Target, a DUF2147 domain-containing protein: MIKLNLIIKTFFIVVCSLHAKTELNGKWYKVGTNWQIYLNINSTKEGQVLEQYIKVADNQNLIYSRKIHKSWFGKIYTNTEYDGKFYRSVLKFVDGETIIYGNELYKKYDLPRDFLKGN

Starting minibinder: SEKALRAKAKLLRDVRKVIRKELKGKVSERAIEKLLRDIAREVRAAKSKSEASNAILLLIAAAVAGLSKKDRRSLIGEISPVLKAYSHA

Computed backbone of the complex, before any changes:
Amino acid sequence: MIKLNLIIKTFFIVVCSLHAKTELNGKWYKVGTNWQIYLNINSTKEGQVLEQYIKVADNQNLIYSRKIHKSWFGKIYTNTEYDGKFYRSVLKFVDGETIIYGNELYKKYDLPRDFLKGN
Amino acid sequence: SEKALRAKAKLLRDVRKVIRKELKGKVSERAIEKLLRDIAREVRAAKSKSEASNAILLLIAAAVAGLSKKDRRSLIGEISPVLKAYSHA
């Protein structure tokens, strides 16, 4: 009983920790762009970075790279400066496979296999 | 609205300026003018800022697909801040 409870708690903590990091990391494709515009979110030594790409033919073209910031209360956003002005783009989870970033919808490319087969 | 139309007009002026500057001598003048016409058509038809920005990026990326990585990055890098400013206009 004590061993089972510890195993369940340990598993939950590990899954939640991995889930928190890996849910954001990866590729997120902008809805309505035929998989051509996407975000690549990766962890680096300096923190999480969000890159936006556009794919045409076999070319993967970087549009921009921005540092991801997380507030104490879990707000996820990026900042950019252009022409002396600061712009903030907020990232929100709709669900585990869909986010809103900068008021635009993105979907994770690795959808569950059932969705791929049924669609 | 009149504000939205003015924002689109500024977007088109800024994008045209960047495209002519960055593509001069790299693609034909005919290809540049076609690209600009296609961009204007898509921006005028767009129902949101996102739709207009996506159309510009897709058209530009297609127009430069045959160029070197350096030249593609140069144009796309110069367009990115123009689109960012438009998203907040």

All structures and effects on binding described here come from structure prediction, not from laboratory measurement.

## Mutant 1: Ser80Leu/Ala85Glu

In binder helix 4, Ser80 grazes target Ile63 and Tyr64, while Ala85 rests against target Tyr82. Introduce Ser80Leu/Ala85Glu and the prediction is a steep decline in binding from the starting design. The mutant has no reliable placement on the target. A charge beside the aromatic ring or extra bulk at position 80 could be responsible.

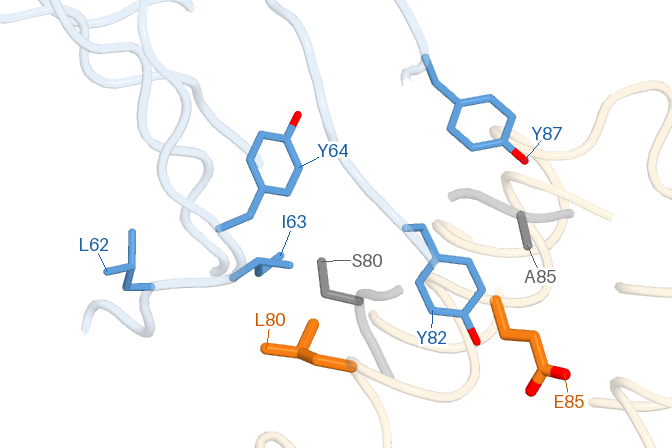
Ser80Leu/Ala85Glu, with old side chains in gray, new ones in orange, and target residues including Ile63, Tyr64 and Tyr82 in blue. Throughout, dashed lines are the polar contacts of just the one model drawn; some don't hold up in repeat predictions, and the text doesn't count them.

## Mutant 2: Val82Asp/Ala85Leu

Binder Val82, also in helix 4, lightly brushes the target Tyr82 that Ala85 contacts. Judged against the running best, still the starting design, Val82Asp/Ala85Leu confers greatly diminished predicted binding. No convincing complex forms. Placing a carboxylate near the ring may be costly, though the two mutations are not separated here.

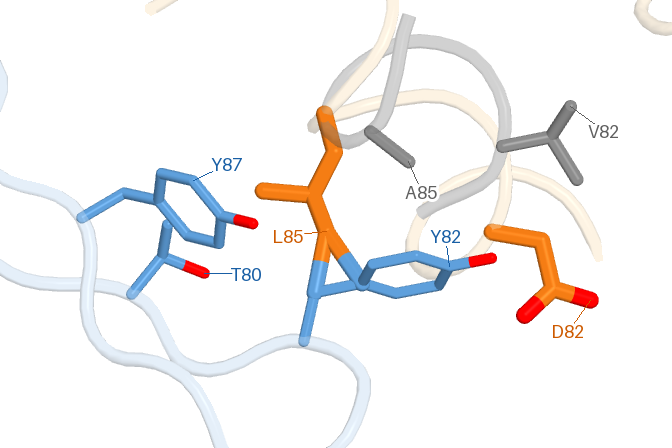
Val82Asp/Ala85Leu beside target Thr80, Tyr82 and Tyr87.

## Mutant 3: Val82Ser/Ala85Tyr

The same two neighbors of target Tyr82 become a small polar residue and a large aromatic one. Val82Ser/Ala85Tyr is predicted to be highly detrimental to binding relative to the running best. Binder Tyr85 still meets target Tyr82, but Ser82 makes no lasting contact. Position 82 may need its hydrophobic character, or tyrosine may fit poorly at 85.

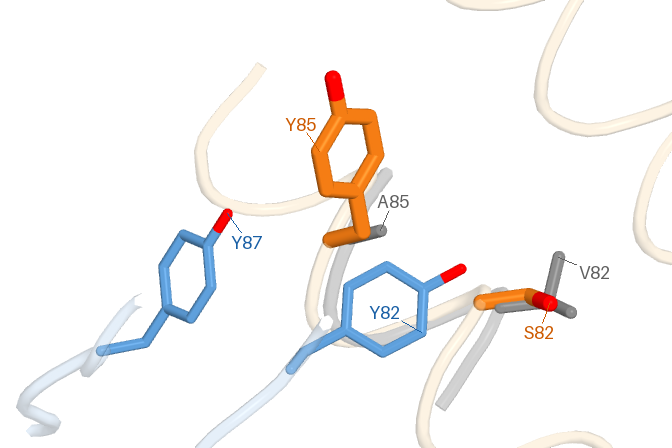
Val82Ser/Ala85Tyr with target Tyr82 and Tyr87.

## Mutant 4: Ile76Phe

Ile76, in binder helix 4, lies against the target strand bearing Asn61 and Ile63. Modelled binding by the Ile76Phe variant far surpasses that of the running best. Phe76 keeps both contacts and also reaches target Ile54, so the larger ring probably covers this hydrophobic patch more fully. This mutant becomes the running best.

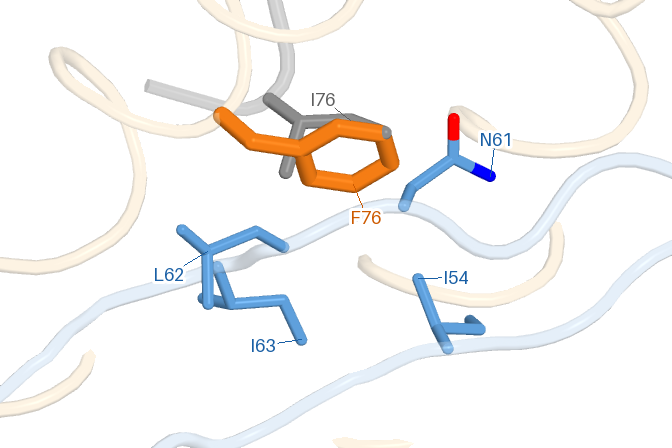
Ile76Phe with target Ile54, Asn61, Leu62 and Ile63.

## Mutant 5: Asn54Lys

Asn54, in binder helix 3, hydrogen-bonds to target Lys30 and touches target Ile37. Introduce Asn54Lys and computed binding declines. Lys54 trades those partners for target Thr33 and a hydrogen bond to the target Gly32 backbone, and binder Leu58 loses target Gln36. Lysine cannot accept a hydrogen bond from Lys30 and is probably too long for this site.

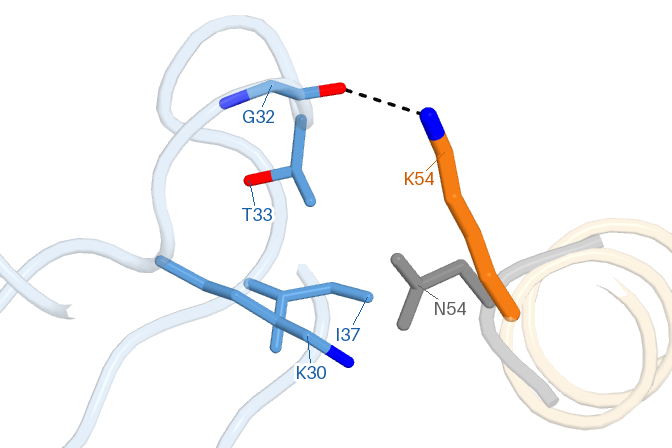
Asn54Lys among target Lys30, Gly32, Thr33 and Ile37.

## Mutant 6: Leu57Arg/Phe76Ser

Leu57, in binder helix 3, shares target Ile63 with binder Phe76, which also covers target Ile54 and Asn61. Against the running best, Leu57Arg/Phe76Ser confers much weaker predicted binding. The binder cannot be placed with confidence. Adding a charge while removing the ring plausibly dismantles the hydrophobic center of the interface.

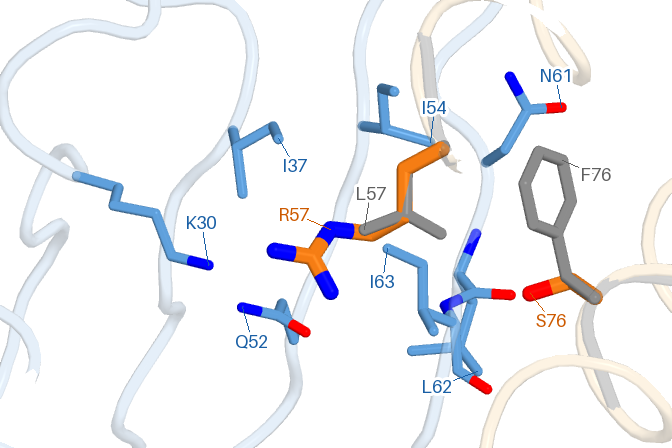
Leu57Arg/Phe76Ser laid onto the earlier design's pose, near target Ile37, Ile54, Asn61 and Ile63.

## Mutant 7: Arg72Glu

Arg72, in binder helix 4, leans on target Asn59 and hydrogen-bonds to target Asn61. Arg72Glu is expected to be severely detrimental to binding relative to the running best. Glu72 instead bonds to Asn59 and leans on Asn61. Binder Lys69 gains hydrogen bonds to Asn59 and the target Gln60 backbone, but binder Ala65 loses its backbone bond to Asn59. Arginine's long, hydrogen-donating side chain may organize this polar area in a way the new bonds cannot replace.

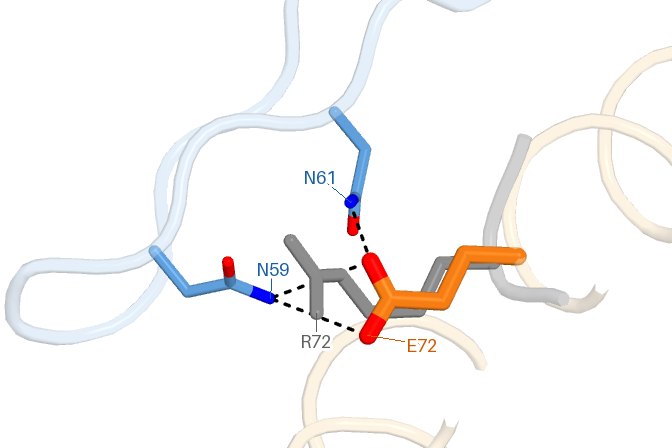
Arg72Glu beside target Asn59 and Asn61.

## Mutant 8: Ala62Arg/Ala85Leu

Ala62, in binder helix 3, scarcely reaches target Val56, while binder Ala85 now contacts target Tyr82 and Tyr87. Predicted binding by the Ala62Arg/Ala85Leu variant surpasses that of the running best, and both mutations are carried forward. Arg62 lies against Val56 and Leu85 against Tyr82. Either longer side chain may bury more surface. Leucine is evidently acceptable at 85, which casts suspicion on Val82Asp in mutant 2.

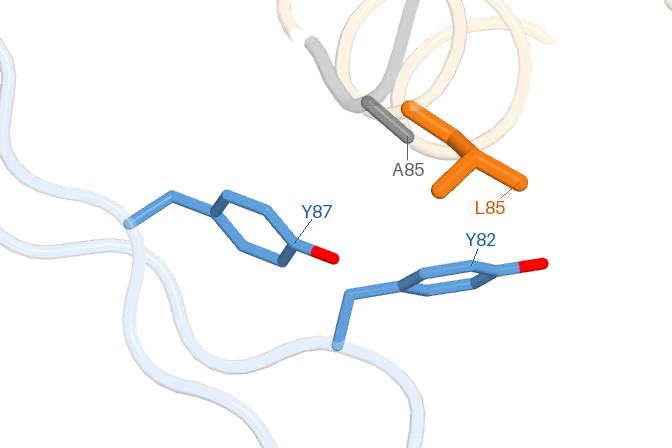
Ala85Leu beside target Tyr82 and Tyr87.

## Mutant 9: Ala65Ile/Arg72Glu

Ala65, in a binder loop, hydrogen-bonds through its backbone to target Asn59, and binder Arg72 now bonds to both target Asn59 and Asn61. Introduce Ala65Ile/Arg72Glu and the result is a decline in modelled binding. Ile65 loses the backbone bond and only skims target Val56 and Asn59. Glu72 bonds to Asn59 but merely touches Asn61. Helix 3 gains contacts, apparently too little to offset the disturbed polar network.

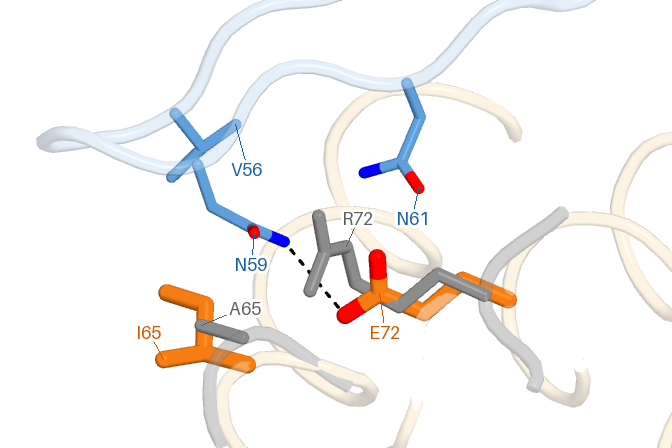
Ala65Ile/Arg72Glu with target Val56, Asn59 and Asn61.

## Mutant 10: Leu57Trp/Phe76Leu

Binder Leu57, on target Ile63, grows, while binder Phe76, on target Ile54, Asn61 and Ile63, shrinks. Judged against the running best, Leu57Trp/Phe76Leu confers sharply diminished computed binding. Trp57 spans target Ile37, Ile54 and Ile63, and Leu76 gives up Ile63. The binder shifts, parting its Leu58 from target Ile54 and its Ala61 from target Val56. Where the bulk sits seems to matter as well as its hydrophobicity.

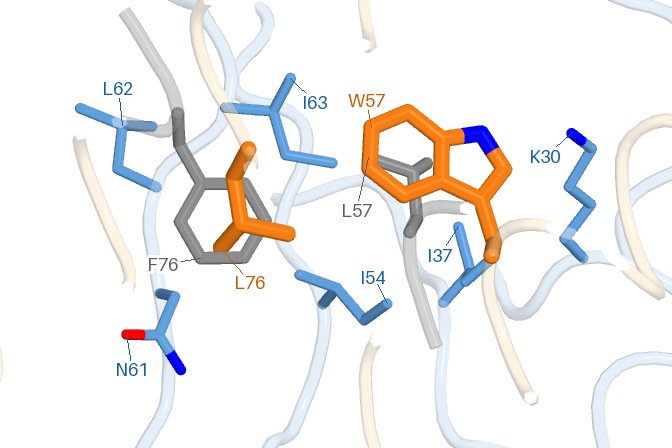
Leu57Trp/Phe76Leu with target Ile37, Ile54, Asn61 and Ile63.

## Mutant 11: Asn54Gln

Binder Asn54, the partner of target Lys30 and Ile37, is lengthened by one methylene. Relative to the running best, Asn54Gln is predicted to be detrimental to binding. Gln54 keeps both interactions, and contacts are even gained elsewhere, so the contacts do not explain the result. The longer amide may be harder to hold in place.

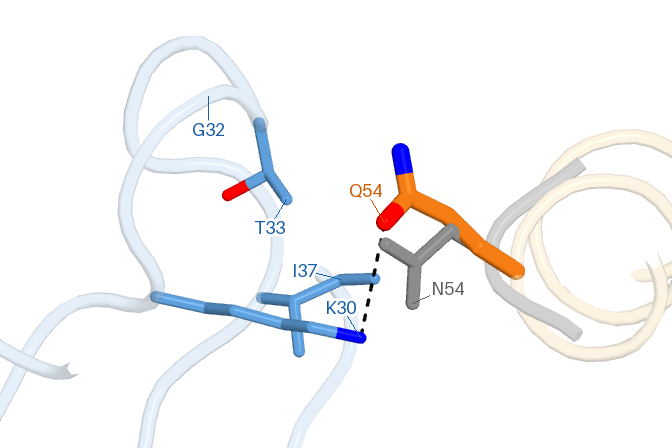
Asn54Gln among target Lys30, Gly32, Thr33 and Ile37.

## Mutant 12: Ala65Phe/Arg72Pro

Binder Ala65 and Arg72, which between them bond to target Asn59 and Asn61, change again. Modelled binding by the Ala65Phe/Arg72Pro variant trails far behind that of the running best. No dependable bound arrangement emerges. Proline cannot supply arginine's hydrogen bonds and may distort helix 4, while phenylalanine may crowd the loop.

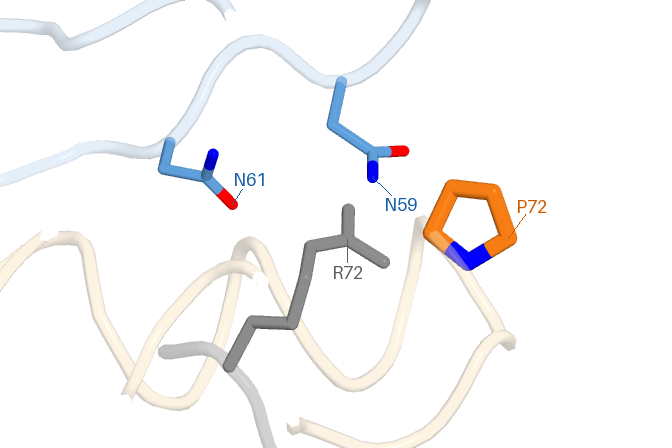
Arg72Pro laid onto the earlier design's pose, beside target Asn59 and Asn61.

## Mutant 13: Arg72Lys/Pro81Lys

In binder helix 4, Arg72 engages target Asn59 and Asn61, and Pro81 sits against target Tyr82. Introduce Arg72Lys/Pro81Lys and predicted binding falls steeply. Lys81 still touches Tyr82, but Lys72 bonds only to Asn61, and the binder Ala65 backbone again loses Asn59. Positive charge alone may be insufficient at 72, although Lys81 could share the blame.

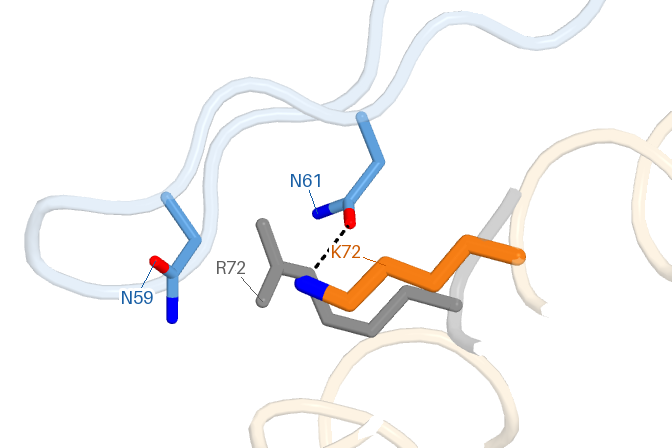
Arg72Lys beside target Asn59 and Asn61.

## Mutant 14: Leu58Phe/Lys84Val

Leu58, in binder helix 3, contacts target Ile54. Lys84, in helix 4, touches target Thr80 and Tyr87 and bonds to target Ser89, but lies near the like charge of target Arg66. Against the running best, Leu58Phe/Lys84Val confers improved predicted binding, and both mutations are kept.

Phe58 spreads across target Thr33, Gln36, Ile37, Ile54 and Val56, while Val84 retains only Thr80. New hydrogen bonds join binder Ser80 to target Arg66 and binder Asp14 to target Tyr82, though binder Arg62 eases away from Val56. Broader packing, relief of charge repulsion, or both could account for the gain.

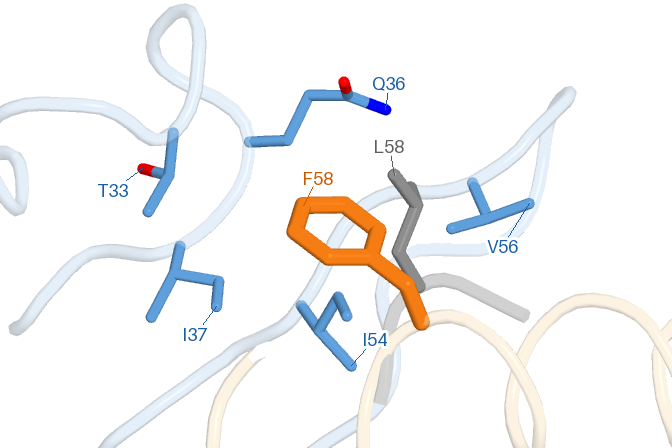
Leu58Phe with target Thr33, Gln36, Ile37, Ile54 and Val56.

## Mutant 15: Asn54Met/Phe58Ile

Binder Asn54 bonds to target Lys30, and one helical turn away Phe58 covers the patch around target Ile37 and Ile54. Asn54Met/Phe58Ile is expected to be detrimental to binding relative to the running best. Met54 touches target Thr33 without a hydrogen bond, and Ile58 hardly reaches Ile54. Losing either the amide or the ring could explain the drop.

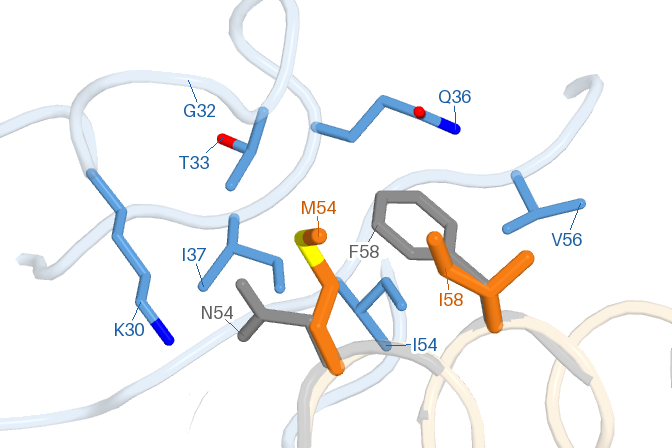
Asn54Met/Phe58Ile with target Lys30, Thr33, Ile37 and Ile54.

## Mutant 16: Ser48Thr

Ser48 sits in a binder loop with no persistent target contact. Computed binding by the Ser48Thr variant resembles that of the running best, and the mutation is not kept. Thr48 also stays clear of the target, so its extra methyl presumably has nothing to act on.

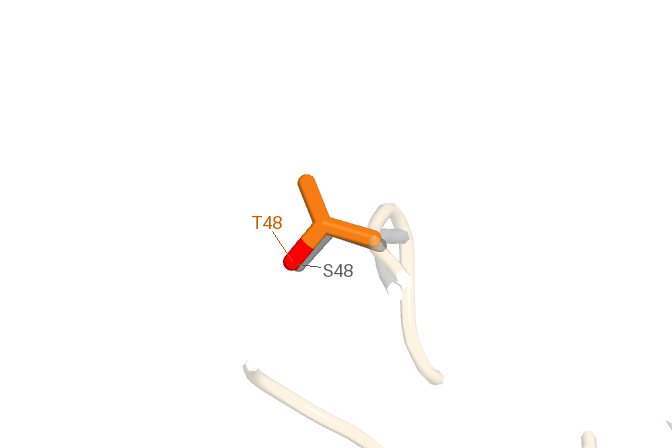
Ser48Thr, with no target residue close enough to draw.

## Mutant 17: Pro81Ile

Binder Pro81 now rests against target Thr80 and Tyr82. Introduce Pro81Ile and there is essentially no shift in predicted binding, so proline stays. Ile81 keeps only Tyr82, which loses its contacts with binder Asp14 and Val82. Those contacts may be minor, or isoleucine may compensate for them.

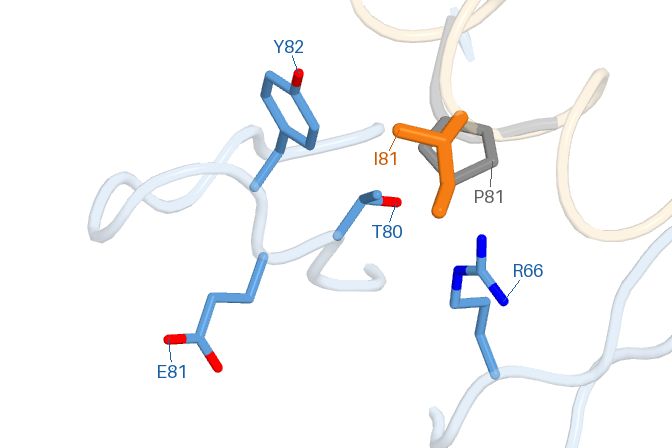
Pro81Ile with target Arg66, Thr80, Glu81 and Tyr82.

## Mutant 18: Phe58Ala/Arg62Tyr

In binder helix 3, Phe58 bridges target loop residues Thr33 and Gln36 and the neighboring strands, while Arg62 just grazes target Val56. Judged against the running best, Phe58Ala/Arg62Tyr confers diminished modelled binding. Ala58 makes only faint contact with target Ile54, as does Tyr62 with Val56. A ring at 62 apparently cannot replace one at 58.

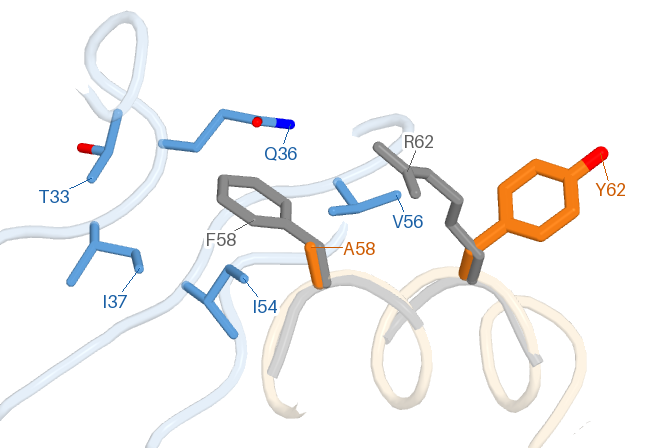
Phe58Ala/Arg62Tyr with target Thr33, Gln36, Ile37, Ile54 and Val56.

## The overall best and what the target favors

Mutant 14 is the overall best, with far better predicted binding than the start and a confidently modelled interface. It carries Leu58Phe/Ala62Arg/Ile76Phe/Lys84Val/Ala85Leu.

Final sequence: SEKALRAKAKLLRDVRKVIRKELKGKVSERAIEKLLRDIAREVRAAKSKSEASNAILFLIARAVAGLSKKDRRSLFGEISPVLVLYSHA

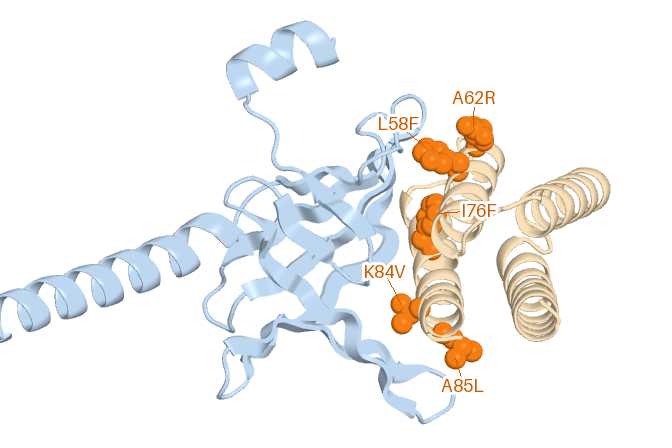
The final complex, with the target pale blue, the binder pale orange and side chains that differ from the start as orange spheres.

The predictions favor a closely fitted hydrophobic center over target Ile37, Ile54, Val56 and Ile63. Phenylalanine at binder position 76 has the clearest support, having been tested alone. Phenylalanine at 58 is also favored, though only in paired mutations. Binder Leu57 and Ala61 complete this surface. Pairing a charged or much larger residue at 57 with a smaller one at 76 is strongly disfavored.

Around that center, the predictions favor specific polar side chains: binder Asn54 for target Lys30, and binder Arg72 with the Ala65 backbone for target Asn59 and Asn61. Even glutamine falls short at 54, and charge reversal at 72 is costly.

Near target Thr80, Tyr82 and Tyr87, they favor moderately sized nonpolar binder residues: proline or isoleucine at 81, valine at 82 and 84, and leucine at 85. On the less direct evidence of paired mutations, they argue against acidic residues beside target Tyr82 and positive charge beside target Arg66.